The binder covers a mostly helical surface of a CarD C-terminal domain-containing protein from Bacillaceae, where methionine, leucine, isoleucine and phenylalanine side chains lie among charged and polar ones. The binder is a nanobody, a single antibody domain with three binding loops, CDR1 to CDR3, set in a framework.

Target sequence, possibly one domain of the protein: MNTGDRKEIAKVVNTLMGKKIEAELHGKKLYEQDRKLLNNTQNILFKELAISLNTTFEEINEMVIRLIKEHKQEKIFTI

Starting nanobody: QVKLEESGGGSVQTGGSLRLTCAASGRIDSNYIVGWFRQAPGKEREFVSGILWDDDTTGYADSVKGRFTISRDNAKNTVDLQMNSLKPEDTAIYYCAADRLLNTSTGKDDFDYWGQGTQVTVSS

Numbering is sequential along each chain and follows no antibody scheme. All structures are computed, and each effect comes from comparing predicted interfaces, with nothing measured. Every mutant is made from the working design, meaning the best so far, and is judged against it. Edits are always in the binder.

Ser30Thr in CDR1, together with Asp99Asn in CDR3, is predicted to be harmful. In the starting design, Ser30 has a backbone hydrogen bond with the target's Lys69, and Asp99 rests against the target's Glu24 despite their like charges. Removing that repulsion might seem useful, but the mutant cannot be placed reliably on the target, and the pair does not reveal which edit is responsible.

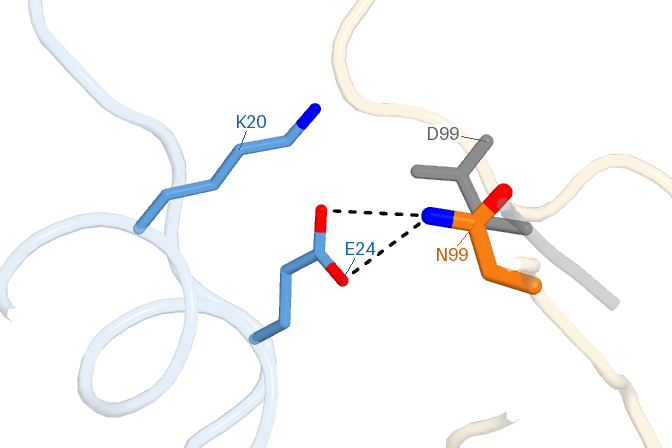
Asp99Asn beside the target's Lys20 and Glu24, with the old side chain gray, the new one orange and target residues blue. Here and below, any dashes link polar atoms that lie close in one sampled model; some don't hold up in repeat predictions, and the text doesn't count them.

With Thr104Phe in CDR3, predicted affinity falls. The threonine only grazes the target's Asn39, and the mutant has no dependable pose. A large aromatic ring may be a poor substitute for a small polar side chain beside this amide.

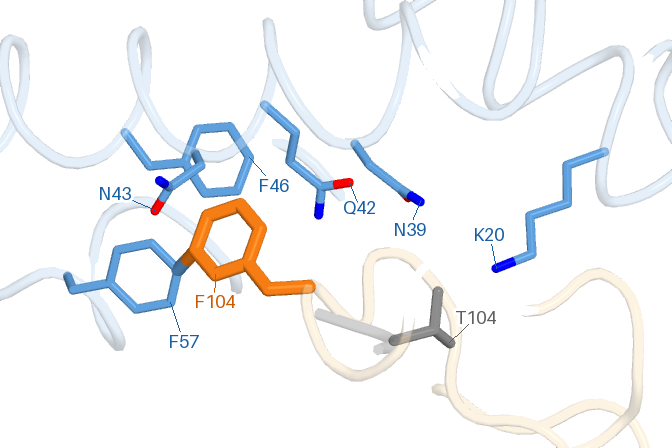
Thr104Phe with the target's Asn39, Gln42, Asn43, Phe46 and Phe57.

The CDR3 pair Leu102Phe and Phe111Tyr is predicted to be tolerated, with no gain to carry forward. Leu102 nestles among the target's Met17, Leu38, Gln42, Phe46, Asn61, Val64 and Ile65. Phenylalanine keeps Met17, Leu38 and Ile65, reaches Lys20 and Ile21, and has a backbone hydrogen bond with Gln42. Tyr111 only skims the target's Glu24, on which Phe111 rests.

The binder's Thr104 gains contacts with the target's Asn39, Gln42 and Asn43, while its Arg100 and Leu101 lose their backbone hydrogen bonds with the target's Lys20. These gains and losses plausibly cancel.

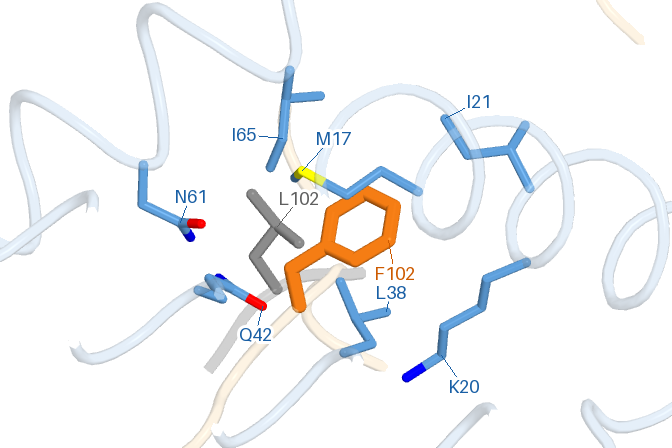
Leu102Phe among the target's Met17, Lys20, Ile21, Leu38, Gln42 and Ile65.

Leu101Asn in CDR3 makes the nanobody far less likely to bind, by the model. Leu101 lies against the target's Met17 and Ile21, besides bonding through the backbone to Lys20. Asparagine is similar in size but polar, so the lack of any convincing pose suggests that this patch needs a hydrophobic cover.

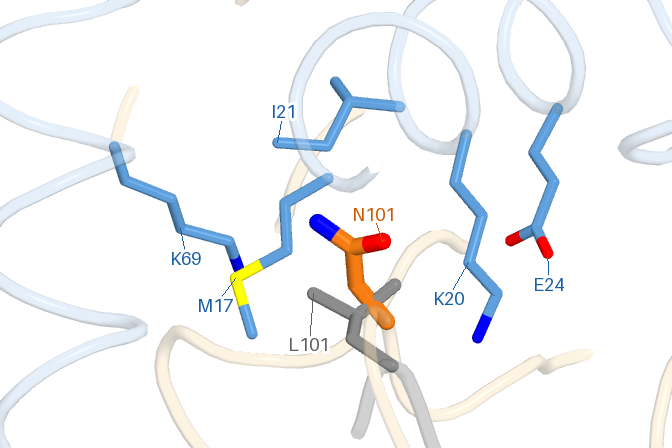
Leu101Asn with the target's Met17, Lys20 and Ile21.

Combining Asn31Arg in CDR1 with Asp109Asn in CDR3 has a strongly negative predicted effect. Asn31 leans on the target's Ile65, and Asp109 on its Lys29. The mutant's placement is uncertain. A long cation beside isoleucine or the loss of an acid beside lysine could each be costly, and the two cannot be separated here.

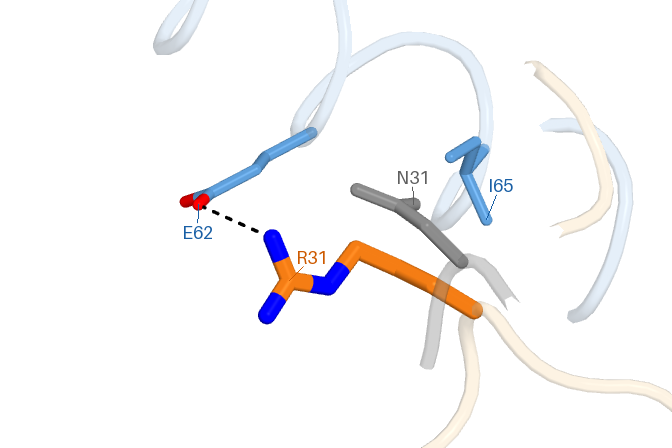
Asn31Arg near the target's Glu62 and Ile65.

Asn103Met with Thr104Trp, neighbors in CDR3, is predicted to be damaging. Asn103 has a backbone hydrogen bond with the target's Gln42, and Thr104 sits at the edge of its Asn39. Bulkier, greasier residues may suit these polar partners poorly, though there is no trustworthy pose to confirm it.

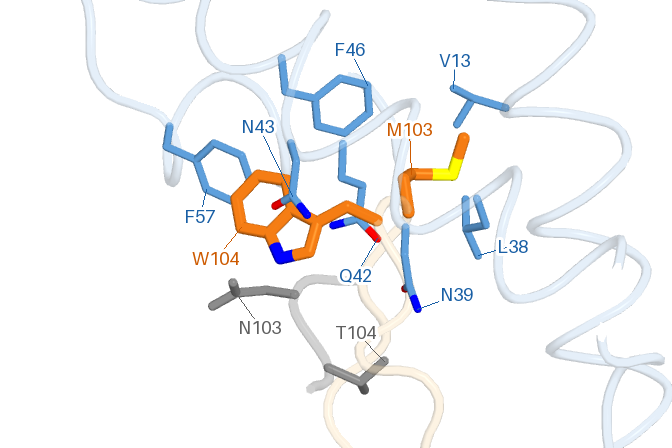
Asn103Met and Thr104Trp laid onto the working design's pose, near the target's Asn39, Gln42, Phe46 and Phe57.

At the same positions, Asn103Asp with Thr104Val lowers predicted affinity. Val104 gains packing against the target's Asn39 and Phe57, but Asp103 loses the bond with Gln42 and only brushes the target's Lys20 and Asn61. The binder's Arg100 also loses its backbone bond with Lys20. The added packing apparently does not repay the lost hydrogen bonds.

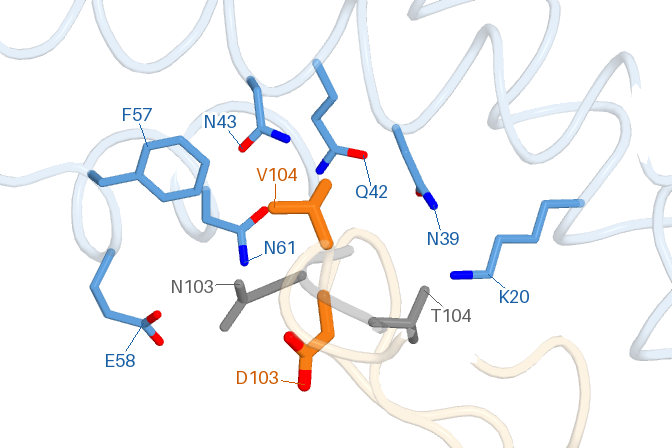
Asn103Asp and Thr104Val with the target's Lys20, Asn39, Gln42, Phe57 and Asn61.

Asn103Tyr alone is predicted to be harmless, and the starting design stays in place. The hydrogen bond with the target's Gln42 survives, and the binder's Gly107 gains a backbone bond with the target's Arg35. Because the Gln42 contact runs through the backbone, position 103 can seemingly accept a much larger side chain.

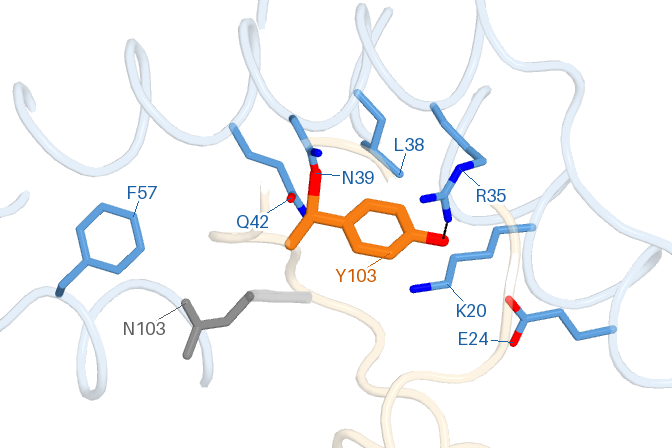
Asn103Tyr with the target's Arg35, Asn39 and Gln42.

Gly107Ser in CDR3 is predicted to be helpful, and this mutant becomes the working design. Glycine makes glancing contact with the target's Arg35 and Asn39, and serine with Arg35 alone, so these contacts do not explain the gain. Serine allows fewer backbone conformations and might steady the loop.

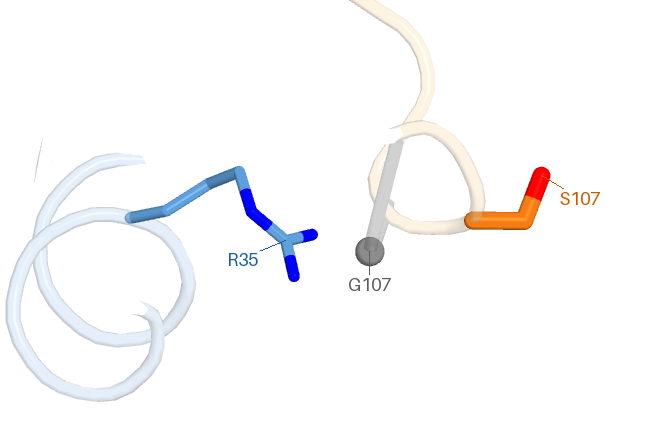
Gly107Ser beside the target's Arg35.

Ser30Thr, now without a partner edit, leaves predicted affinity about level and is not kept. Threonine preserves the backbone hydrogen bond with the target's Lys69, while the binder's Asp109 picks up packing against the target's Lys29. This points to Asp99Asn as the likelier cause of the first mutant's loss, although the background now includes Ser107.

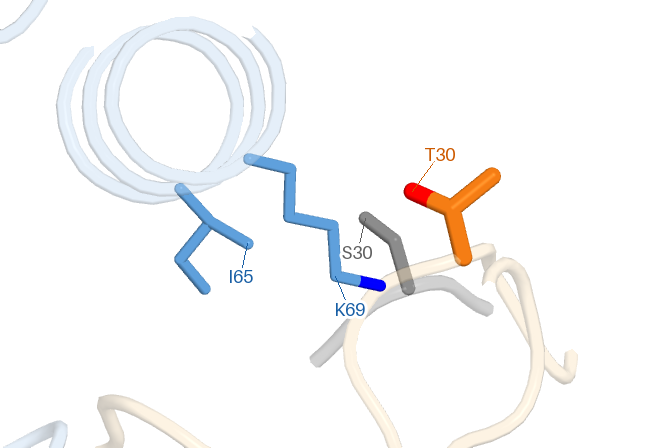
Ser30Thr near the target's Ile65 and Lys69.

With Leu101Arg, predicted affinity falls sharply. The leucine covers the target's Met17 and Ile21, whereas the arginine mutant finds no clear way to sit. A positive charge is probably unwelcome on that hydrophobic patch, especially next to the target's Lys20.

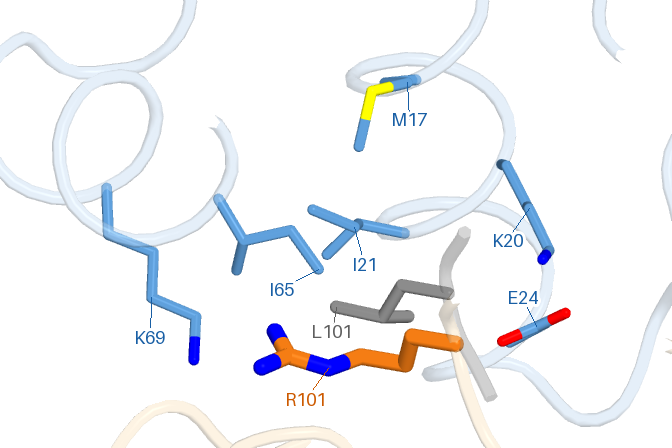
Leu101Arg with the target's Met17, Lys20, Ile21 and Glu24.

Leu102Arg is predicted to be severely damaging. In the working design, Leu102 is surrounded by the target's Met17, Leu38, Gln42, Phe46 and Ile65, and the mutant yields no reliable complex. Since phenylalanine is tolerated here alongside Phe111Tyr, the cost more likely comes from burying a charge than from size.

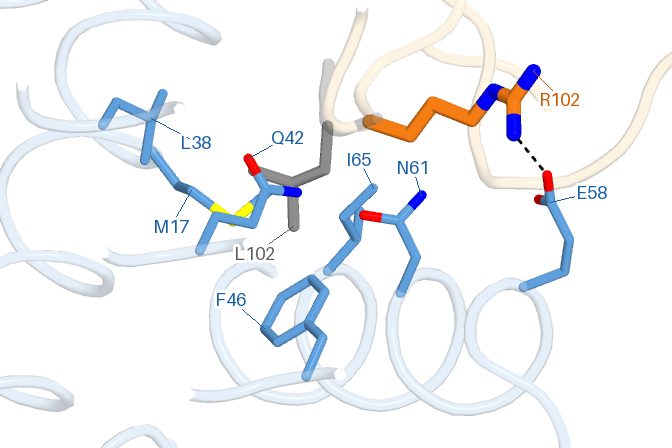
Leu102Arg among the target's Met17, Leu38, Gln42, Phe46 and Ile65.

For Asp109Tyr in CDR3, the predicted effect is negative. Asp109 has a backbone hydrogen bond with the target's Lys29, while tyrosine makes no lasting contact. The binder's Arg100 gains a salt bridge with the target's Glu62, but Arg100 and Leu101 lose their backbone bonds with the target's Lys20, as Asn103 does with Gln42. The edit appears to unsettle much of the loop.

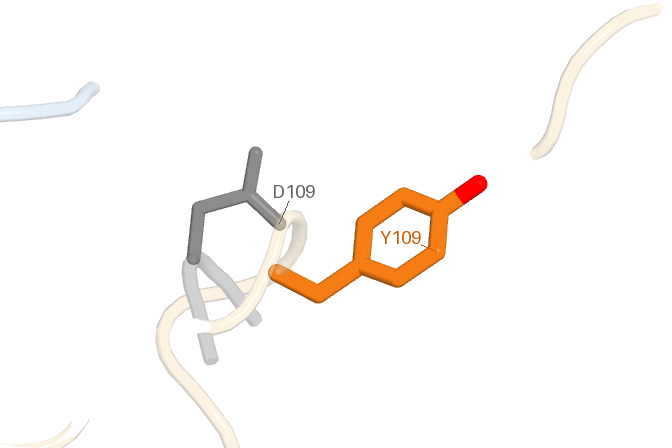
Asp109Tyr, with the old binder laid onto the new pose and no target residue close enough to draw.

A mutant carrying Asp99Thr and Thr106Lys, both in CDR3, is much less likely to bind, by the model. In the working design, Asp99 still lies against the target's Glu24 but also forms a salt bridge with its Lys20, and Thr106 hardly reaches its Arg35. The new contacts cannot be read with confidence. Losing the salt bridge is a plausible cause, as is bringing a lysine near an arginine.

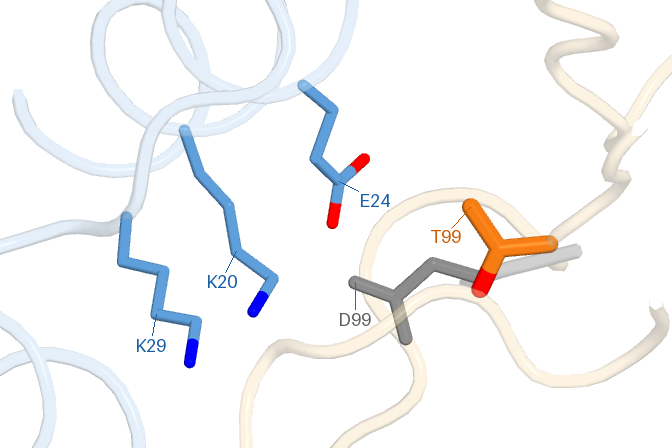
Asp99Thr with the target's Lys20, Glu24 and Lys29.

Leu101Ser is predicted to be very harmful. No credible pose emerges, and serine is presumably too short and polar to replace leucine on the target's Met17 and Ile21. Small, medium and long polar replacements all fare alike, which suggests that hydrophobic character is what matters here.

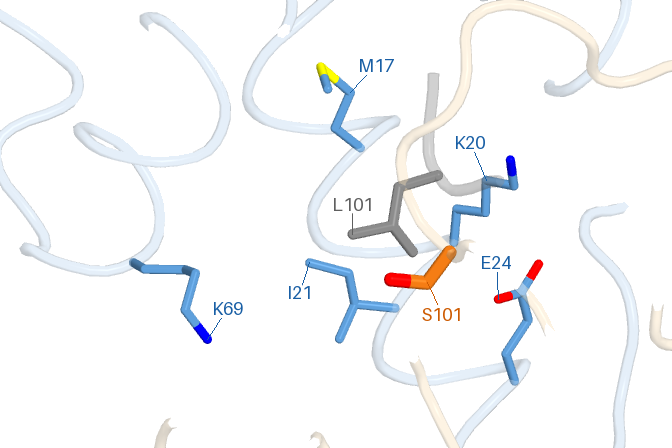
Leu101Ser with the target's Met17, Lys20 and Ile21.

With Phe111Thr in CDR3, predicted affinity rises, and the edit joins Gly107Ser in the working design. Phe111 rests on the target's Glu24, whereas threonine has no persistent target contact. Elsewhere, the binder's Asn103 gains a backbone hydrogen bond with the target's Asn61, and its Ser105 and Asp110 settle against the target's Phe57 and Arg35, respectively. A salt bridge from the binder's Asp54 to the target's Lys69 is lost. Removing the ring may let the rest of CDR3 seat better.

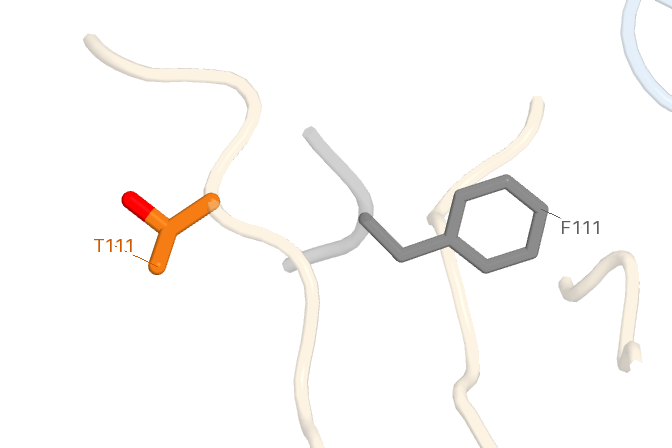
Phe111Thr, with the old binder laid onto the new pose and no target residue within drawing range.

Ser30Gln in CDR1 with Asn103Gly in CDR3 is predicted to be advantageous, and both edits are carried forward. Gln30, like the serine, only brushes the target's Ile65 and Lys69. Gly103 gives up the asparagine's hydrogen bond with the target's Asn39 but keeps the backbone bonds with Gln42 and Asn61. Glycine might ease the loop's turn, but the contacts do not account for the gain, and neither edit can be credited alone.

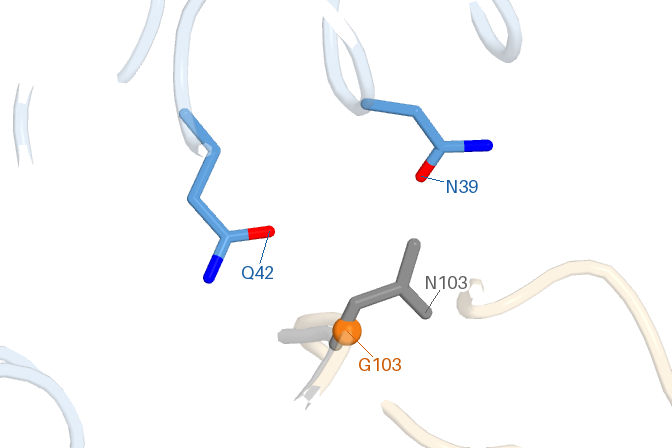
Asn103Gly beside the target's Asn39 and Gln42.

Gly59Phe in CDR2 has a strongly negative predicted effect and is dropped. Gly59 is just within reach of the target's Leu25, and the mutant's position on the target is unresolved. Although a ring could in principle pack against leucine, there may be no room for one, or the nanobody may need glycine's flexibility here.

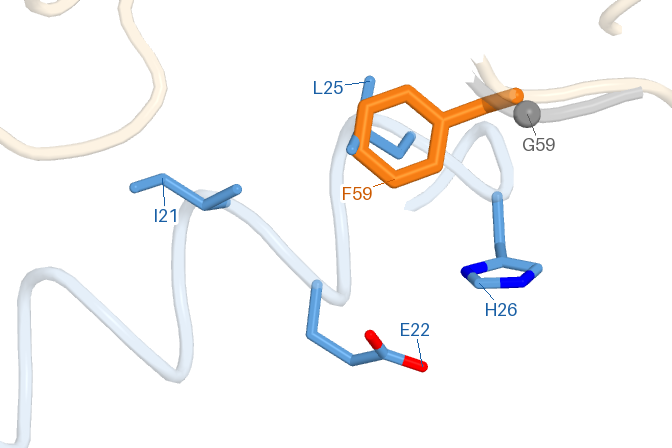
Gly59Phe laid onto the working design's pose, near the target's Ile21, Glu22, Leu25 and His26.

The best design overall carries Ser30Gln, Asn103Gly, Gly107Ser and Phe111Thr. By the model it is far more likely to bind than the starting nanobody, and its interface is predicted with moderate confidence.

Final sequence: QVKLEESGGGSVQTGGSLRLTCAASGRIDQNYIVGWFRQAPGKEREFVSGILWDDDTTGYADSVKGRFTISRDNAKNTVDLQMNSLKPEDTAIYYCAADRLLGTSTSKDDTDYWGQGTQVTVSS

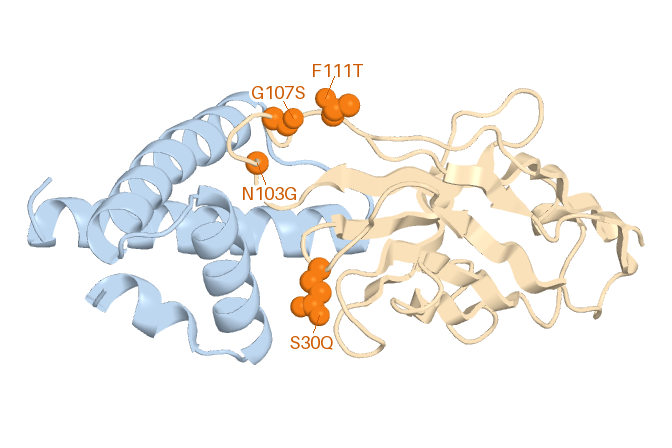
The final complex, with the target pale blue, the binder pale orange and side chains that differ from the start as orange spheres.

The predictions favor a binder with a hydrophobic core in CDR3: Leu101 on the target's Lys20 and Ile21, and Leu102 among its Met17, Gln42, Phe46, Asn61 and Ile65. Backbone hydrogen bonds flank this core, from binder positions 100 and 101 to Lys20 and from 103 to Gln42 and Asn61. Further nonpolar packing comes from the binder's Phe47, Leu52 and Trp53, which meet the target around Leu25, Ile21 and Ile65, respectively.

Around the core, the predictions favor keeping Asp99 and Asp109, which in the final complex form salt bridges with the target's Lys29 and Lys20, respectively. Modest side chains suit the other CDR3 positions explored: threonine at 104 and 111, serine at 107, and glycine at 103 when paired with Gln30. The changes to avoid are polar residues at 101, arginine at 102, an aromatic ring at 59, 104 or 109 and, less certainly, loss of the acid at 99.